Editing a minibinder against a Pseudomonas DUF4242 protein

The target is a DUF4242 domain-containing protein from Pseudomonas.

Target sequence: MKRYVIERHIPRAGQMNQAELAVAARHSHQVLKGLGGDIQWLHSYVTDDKLFCIYLAESPELIRRHAQISGFPADRITEVCNVLDAGHAAC

Starting minibinder: QKFVLKFLKFAKKKYLKLHKKLKKKSNKTSYLASIQFQNFLKNILKEAEKFEEEEEENEEEIEEYFEKKIEKFFENLIKIFKEVEEEAKKQ

Folding the sequences together gives this model.
């Protein structure tokens, strides 16, 4: 599987409360169950007007299919080549 | 063309019923559902247009296919909203 960043434009996303976040998360999870083990949601960063969702998937077409079924926008899907973190600085 | 207009009318009816139910409770919760619905509908209409362009032999089967998708979308979303509300009341 490969790692992807999905950008979703959702105006006022940062104003969602816990109930709204729970609805979103459960809906995404329900759709993922129907798609099988070749796609997995890791987590999402919720900003003022945009979500950055981190997925593992066999292909970006599965991420587009998830978006089509759920209605969550998938405005840009970017394959992650590497993850750079503080561990890389520990030489 | 005929499928697109038919499904648009059907989906609008379902959405108006959902919007009424959600508007009575919270505008914030219904806002995300509105975005999801709009994107879901766009994807459904694109798929329906492809069937009209490539083939059109079994209209009844195609109609049933799309109507089931639309019904499933709304049933799932309504169920999730109800579950989240019931859990919030227990707290």
């Amino acid at each position: 599987m490969k790692r992807y960043v999905i950008e979703r434009h959702i105006p006022r996303a940062g104003q969602m409360n816990q109930a709204e976040l729970a609805v979103a998360a459960r809906h995404s999870h329900q759709v993922l169950k129907g798609l099988g083990g070749d796609i997995q949601w890791l987590h999402s960063y919720v900003t003022d007007d945009k979500l950055f969702c981190i997925y593992l998937a066999e292909s970006p077409e599965l991420i587009r299919r998830h978006a089509q079924i759920s209605g969550f926008p998938a405005d840009r899907i970017t394959e992650v080549c590497n993850v750079l973190d503080a561990g890389h600085a520990a030489c | 063309q005929k499928f697109v207009l038919k499904f648009l009318k059907f989906a609008k009816k379902k959405y108006l019923k959902l919007h009424k139910k959600l508007k009575k409770k919270s505008n914030k919760t219904s806002y995300l559902a509105s975005i999801q619905f709009q994107n879901f509908l766009k994807n459904i209409l694109k798929e329906a247009e492809k069937f009209e362009e490539e083939e059109e032999e079994n209209e009844e089967e195609i109609e049933e296919y799309f109507e089931k998708k639309i019904e499933k979308f709304f049933e799932n979303l309504i169920k999730i909203f109800k579950e989240v509300e019931e859990e919030a009341k227990k707290q």

Every structure and outcome here is a computer prediction, and none has been measured.

Trial 1, Q36L + E47Q, is predicted to stabilize the complex greatly relative to the starting design. In the binder's second helix, Q36 hydrogen bonds to the target's H27 and the backbone of S70, and rests against its G71 and F72. Leucine gives up the bonds but keeps the packing, so this spot may prefer a nonpolar side chain. The binder's L32 also shifts from the target's I10 to V23, and the new Q47 grazes the target's Q68. Either edit could contribute, and both pass into the incumbent, the best design so far.

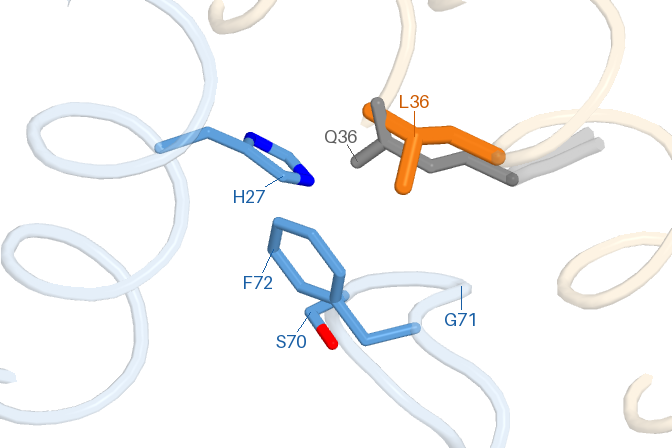
Q36L beside H27, S70, G71 and F72, with the old side chain gray, the new one orange and the target's residues blue. In every panel, a dashed line is a polar contact in that particular model; only those that persist from model to model count as bonds in the text.

Trial 2 makes L36M + E83R, and the predicted complex is strongly destabilized. The model cannot place this variant reliably, so only the old contacts offer clues. Methionine is more flexible than the leucine lying against the target's G71 and F72, while arginine in the third helix puts a positive charge near the target's R26. Either might be costly.

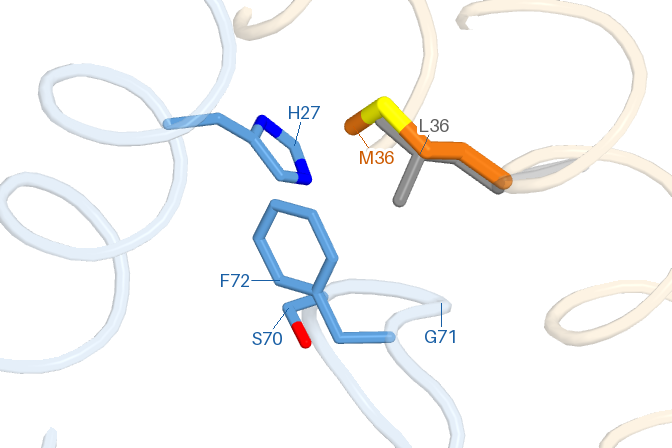
L36M with the target's H27, S70, G71 and F72.

In trial 3, L32I + F40I is predicted to destabilize the complex severely. In the second helix, L32 sits against the target's V23 and A24, whereas I32 only brushes M16 and V23. I40 settles against the target's S70 and G71, which looks like a gain over the loosely touching F40. Weaker packing at 32 may matter in this setting, but the contacts hardly explain so large a drop.

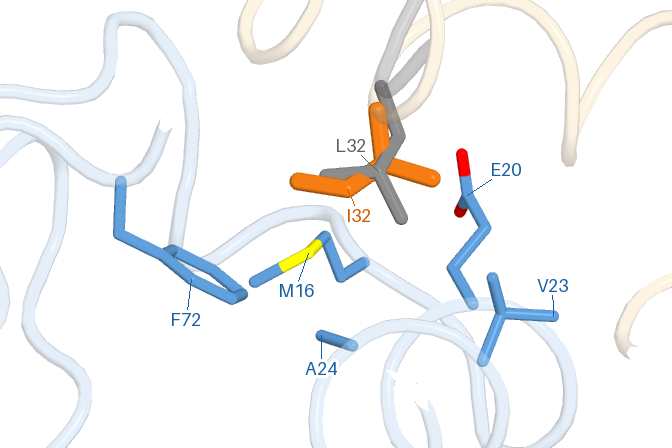
L32I among the target's M16, E20, V23, A24 and F72.

T29L + L77A, in trial 4, is predicted to destabilize the complex. L29 reaches the target's E20 and V23, and nearby binder residues pick up contacts with Q15, M16 and E20. In the third helix, however, alanine loses the hold L77 had on the target's H27. The binder's L32 and F81 also let go of V23, and its V84 leaves A19. The gains at the edge apparently cannot pay for looser packing along the target's helix.

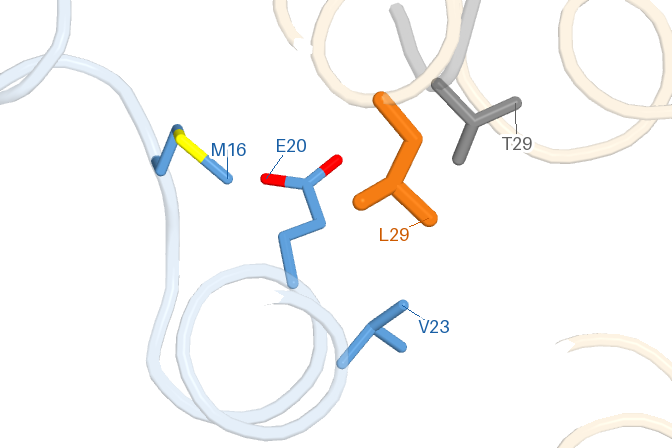
T29L near the target's M16, E20 and V23.

Trial 5 combines L36V + F40Q + Q47H + F73H, with a large predicted destabilization and no trustworthy binding geometry. The edits shorten the side chain against the target's G71 and F72, replace phenylalanines near its I69 and H27 with more polar groups, and alter a faint contact with its Q68. Lost hydrophobic surface is a plausible cause, though no single edit can be blamed.

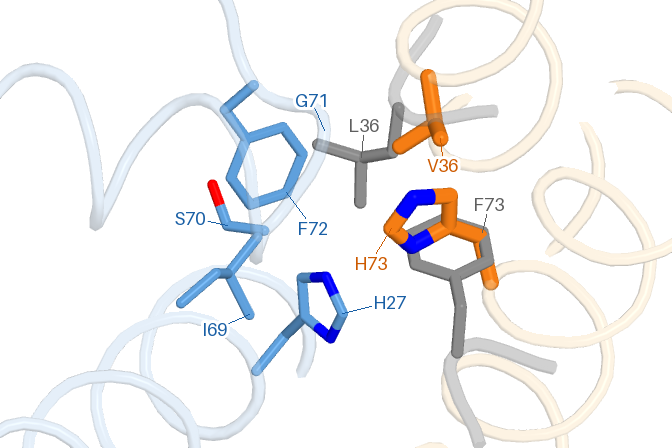
L36V and F73H with the target's H27, I69, S70, G71 and F72.

For trial 6, L36V + F40H, the prediction is again a much less stable complex. V36 still meets the target's G71 and F72, and H40 skims Q68, I69 and G71 just as F40 does. With the same partners before and after, the contacts do not account for the loss. Valine's shorter reach and poorer fit to a helix could matter, as could histidine's polarity.

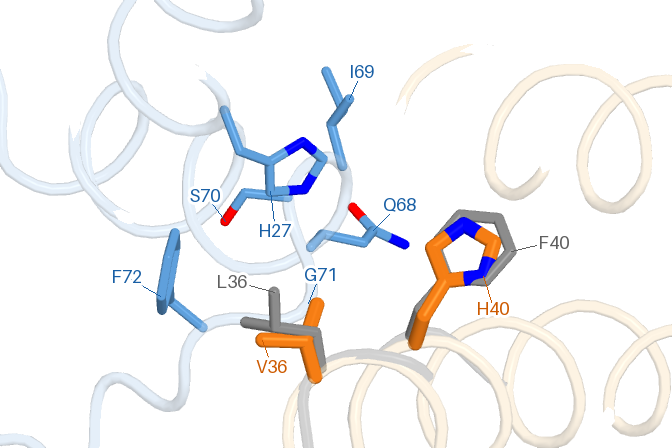
L36V and F40H beside the target's H27, Q68, I69, S70, G71 and F72.

Trial 7, L32I + I35W + Q38E + F73S, is predicted to stabilize the complex. In the second helix, I35 scarcely reaches the target's loops, but tryptophan lies against I10, P11 and P73, and broad aromatic rings often pair well with prolines. I32 now nestles against the target's M16, E20 and V23, unlike in trial 3, so its fit seems to depend on its neighbors. E38 makes no lasting contact, and S73 gives up the target's H27. W35 is an appealing explanation, though it is not tested alone. All four edits join the incumbent.

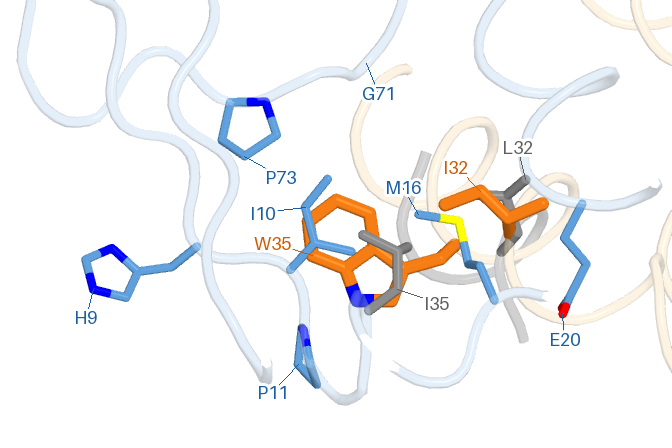
L32I and I35W with the target's I10, P11, M16, E20, G71 and P73.

With I80L + E83Y in trial 8, the complex is predicted to be destabilized. I80, in the third helix, spans the target's V23, R26 and H27. Leucine loses R26, while Y83 takes up contact with V23 and R26. The second helix gains hydrogen bonds to the target's E20 and a contact with I10, but the binder's Y31, N39 and F40 lose their packing against P11, G71 and I69, respectively. The edits may shift the whole binder at the expense of those contacts.

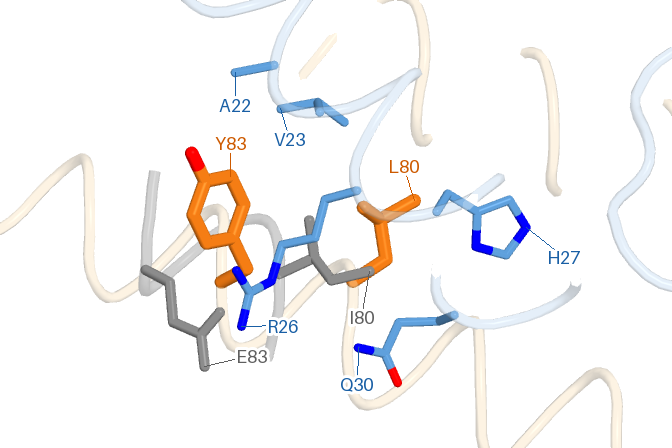
I80L and E83Y facing the target's A22, V23, R26, H27 and Q30.

Trial 9 introduces F40W + V84Y, which is predicted to destabilize the complex sharply and leaves its arrangement uncertain. The binder's V84 fits among the target's A19, A22, V23 and R26, where a tyrosine probably lacks room. Tryptophan also adds bulk where F40 meets the target's I69.

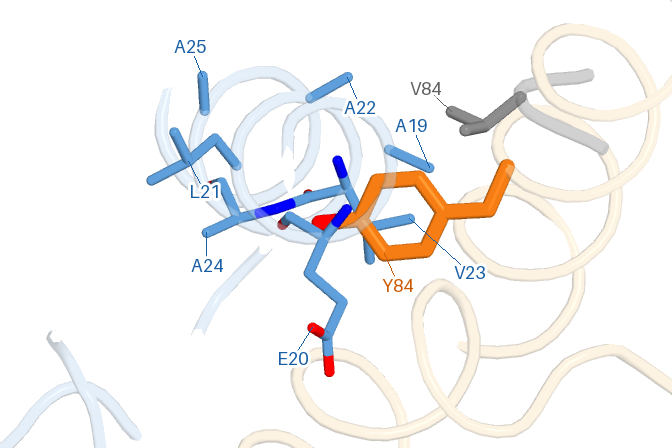
V84Y, laid onto the earlier design's pose, with the target's helix from A19 to A25.

A large destabilization is also predicted for I80W + F81V in trial 10, with no dependable model of the bound state. Tryptophan may be too big for the place I80 fills against the target's V23, R26 and H27. F81 has little contact with the target, but shrinking it could disturb the binder's own packing.

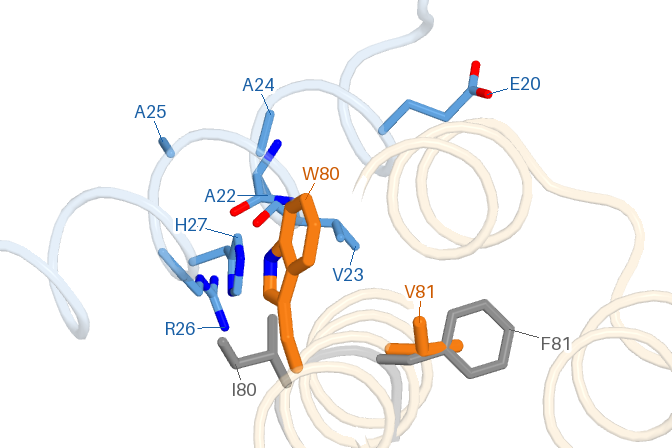
I80W and F81V, laid onto the earlier design's pose, near the target's V23, A24, R26 and H27.

Trial 11, A33Y + Q47W + I80L + E83F, is predicted to destabilize the complex heavily. Aromatic rings replace A33, Q47 and E83, which lie just within reach of the target's V23, Q68 and R26, respectively. No reliable structure emerges, so crowding is only a guess. As in trial 8, leucine at 80 together with a ring at 83 fares poorly.

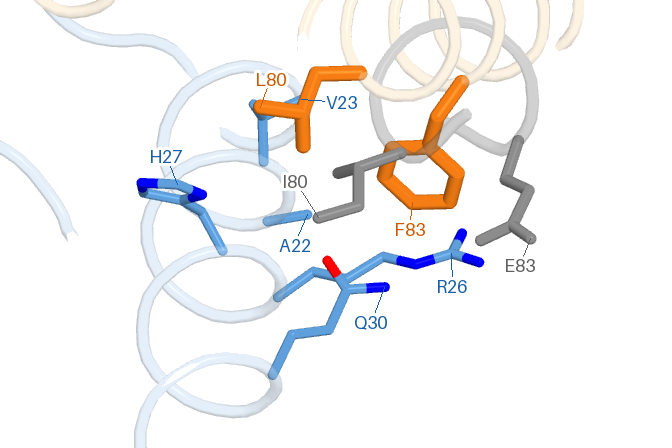
I80L and E83F with the target's A22, V23, R26, H27 and Q30.

In trial 12, T29K + I32F + F40H + I80H leaves the predicted complex far less stable, with the binder's position unresolved. Phenylalanine adds bulk where I32 meets the target's M16, E20 and V23, and polar histidines replace the side chains against its I69 and its V23, R26 and H27. Any attraction between K29 and the target's E20 is apparently not enough to compensate.

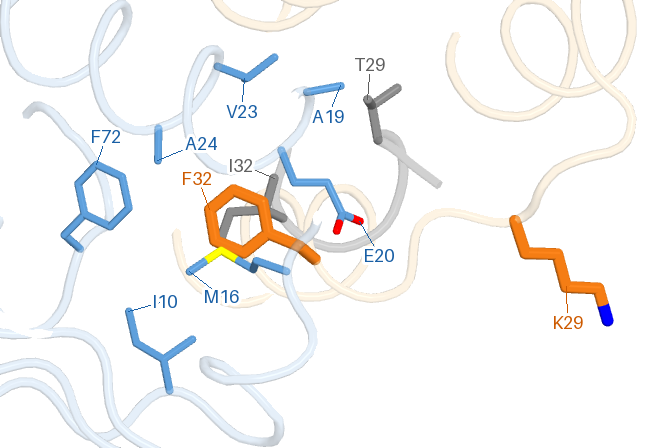
I32F and T29K near the target's M16, A19, E20, V23 and A24.

N39E + E83L, trial 13, is predicted to destabilize the complex greatly, and again the model finds no convincing placement. N39, in the second helix, hydrogen bonds to the backbone of the target's G71. Glutamate is longer and cannot donate a hydrogen bond, which may break that link. Leucine at 83 also removes a negative charge near the target's R26.

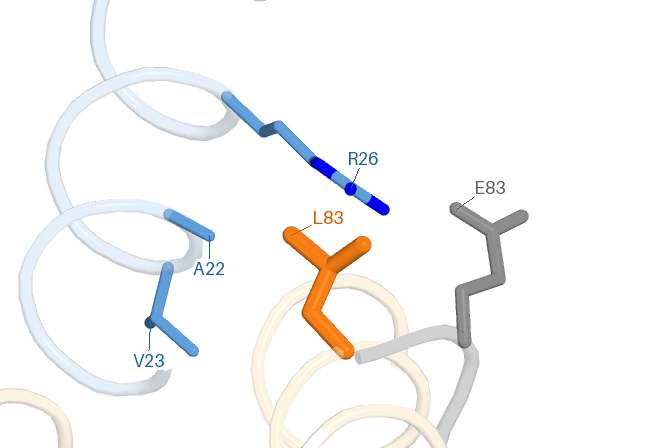
E83L, laid onto the earlier design's pose, beside the target's A22, V23 and R26.

Trial 14 tests L77V + V84P and brings a steep predicted loss of stability, without a credible bound structure. Proline lacks the backbone hydrogen a helix needs, so it may distort the third helix just where V84 meets the target's A19, A22, V23 and R26. Valine at 77 also shortens the reach toward the target's H27.

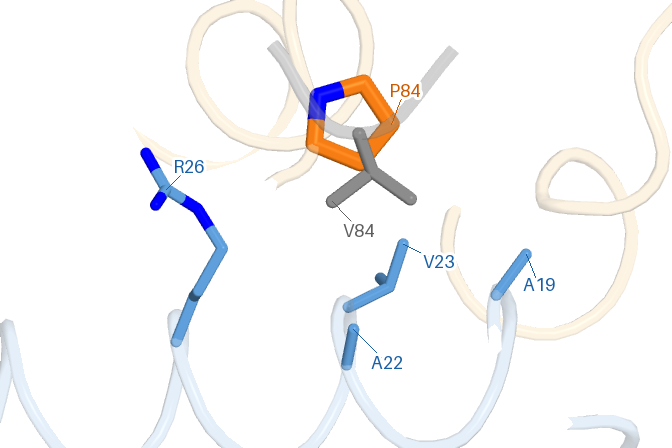
V84P facing the target's A19, A22, V23 and R26.

In trial 15, K25V + N76S is predicted to stabilize the complex. Position 25, in the first helix, has no lasting contact with the target as either residue. In the third helix, N76 hydrogen bonds to the target's Q30, which serine only grazes. That bond is evidently dispensable, but the contacts do not explain the gain. Both edits are carried forward.

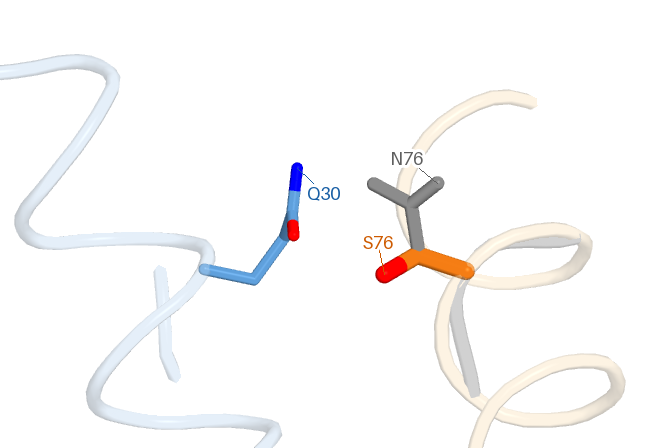
N76S next to the target's Q30.

Trial 16, F7I + F40I, is predicted to stabilize the complex further, and this variant becomes the incumbent. Position 7, in the first helix, stays clear of the target. At 40, contact moves from the target's I69 to S70, where a compact nonpolar side chain may sit more comfortably. F40I was also part of the loss in trial 3, so either its value depends on the surrounding residues or F7I supplies the benefit indirectly.

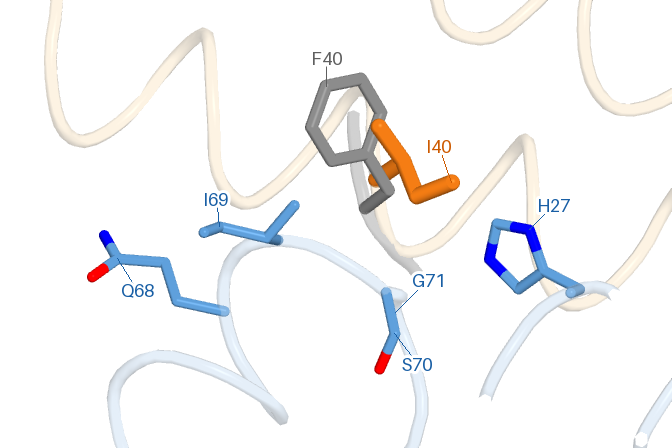
F40I with the target's H27, Q68, I69, S70 and G71.

With N39F + N43L in trial 17, the model predicts strong destabilization and cannot settle on a bound structure. These asparagines, a turn apart in the second helix, hydrogen bond to the backbone of the target's G71 and Q68, respectively. Neither new side chain can do that, and covering backbone polar groups without a partner is a likely cost.

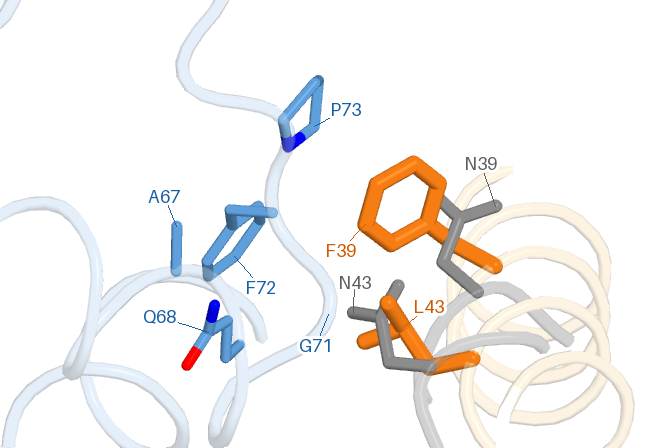
N39F and N43L beside the target's A67, Q68, G71, F72 and P73.

Trial 18, Y31F + E87Q, leaves the predicted stability essentially unchanged. Phenylalanine loses the hydrogen bond from Y31 to the backbone of the target's P11, but its ring lies against P11 and R12. In the third helix, Q87 replaces a salt bridge to the target's R26 with a hydrogen bond, while the binder's E83 forms a salt bridge to R26, perhaps making up the difference. The incumbent stays.

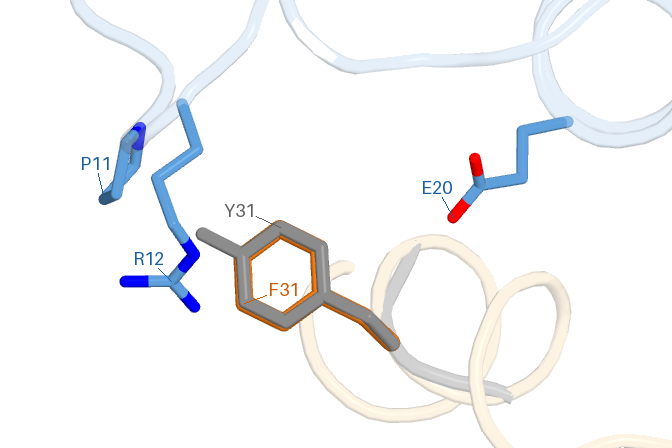
Y31F with the target's P11, R12 and E20.

The best design overall comes from trial 16 and carries F7I + K25V + L32I + I35W + Q36L + Q38E + F40I + E47Q + F73S + N76S. It is predicted to form a far more stable complex than the starting design, with a confidently modelled interface.

Final sequence: QKFVLKILKFAKKKYLKLHKKLKKVSNKTSYIASWLFENILKNILKQAEKFEEEEEENEEEIEEYFEKKIEKSFESLIKIFKEVEEEAKKQ

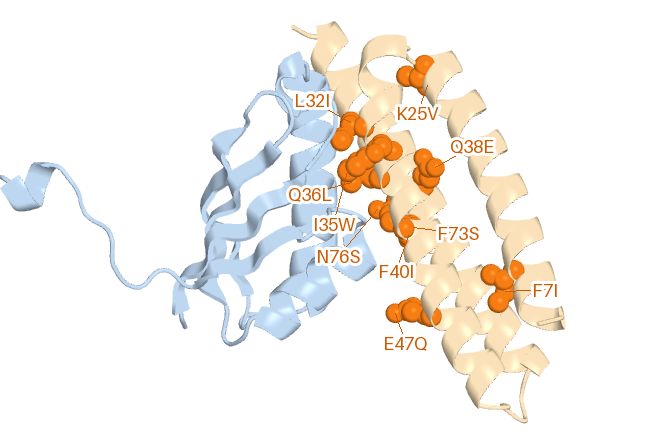
The whole final complex, with the target pale blue, the binder pale orange and side chains that differ from the start as orange spheres.

The predictions favor a binder that covers the target's helix from A19 to H27 with medium-sized aliphatic side chains. The binder's I32, I80 and V84 gather around the target's V23, L77 meets H27, and L36 bridges H27 and F72. I40 adds a compact contact with the target's S70. Large rings find a place against the target's loops, with W35 on I10, P11 and P73, and tyrosine or phenylalanine at 31 beside P11 and R12.

The favored polar contacts are asparagines at binder positions 39 and 43, bonding to the target's backbone at G71 and Q68, and an acidic side chain at 87 or 83 paired with its R26. The hydrogen bond to the target's Q30 appears optional.

Since every trial combines edits, the warnings apply to single residues only by inference. The predictions argue against bulky rings at binder positions 32, 80 and 84, proline in the third helix, shorter side chains at 36 and 77, and polar residues at 40. They also disfavor replacing N39 and N43, or trading E83 for a basic or hydrophobic residue.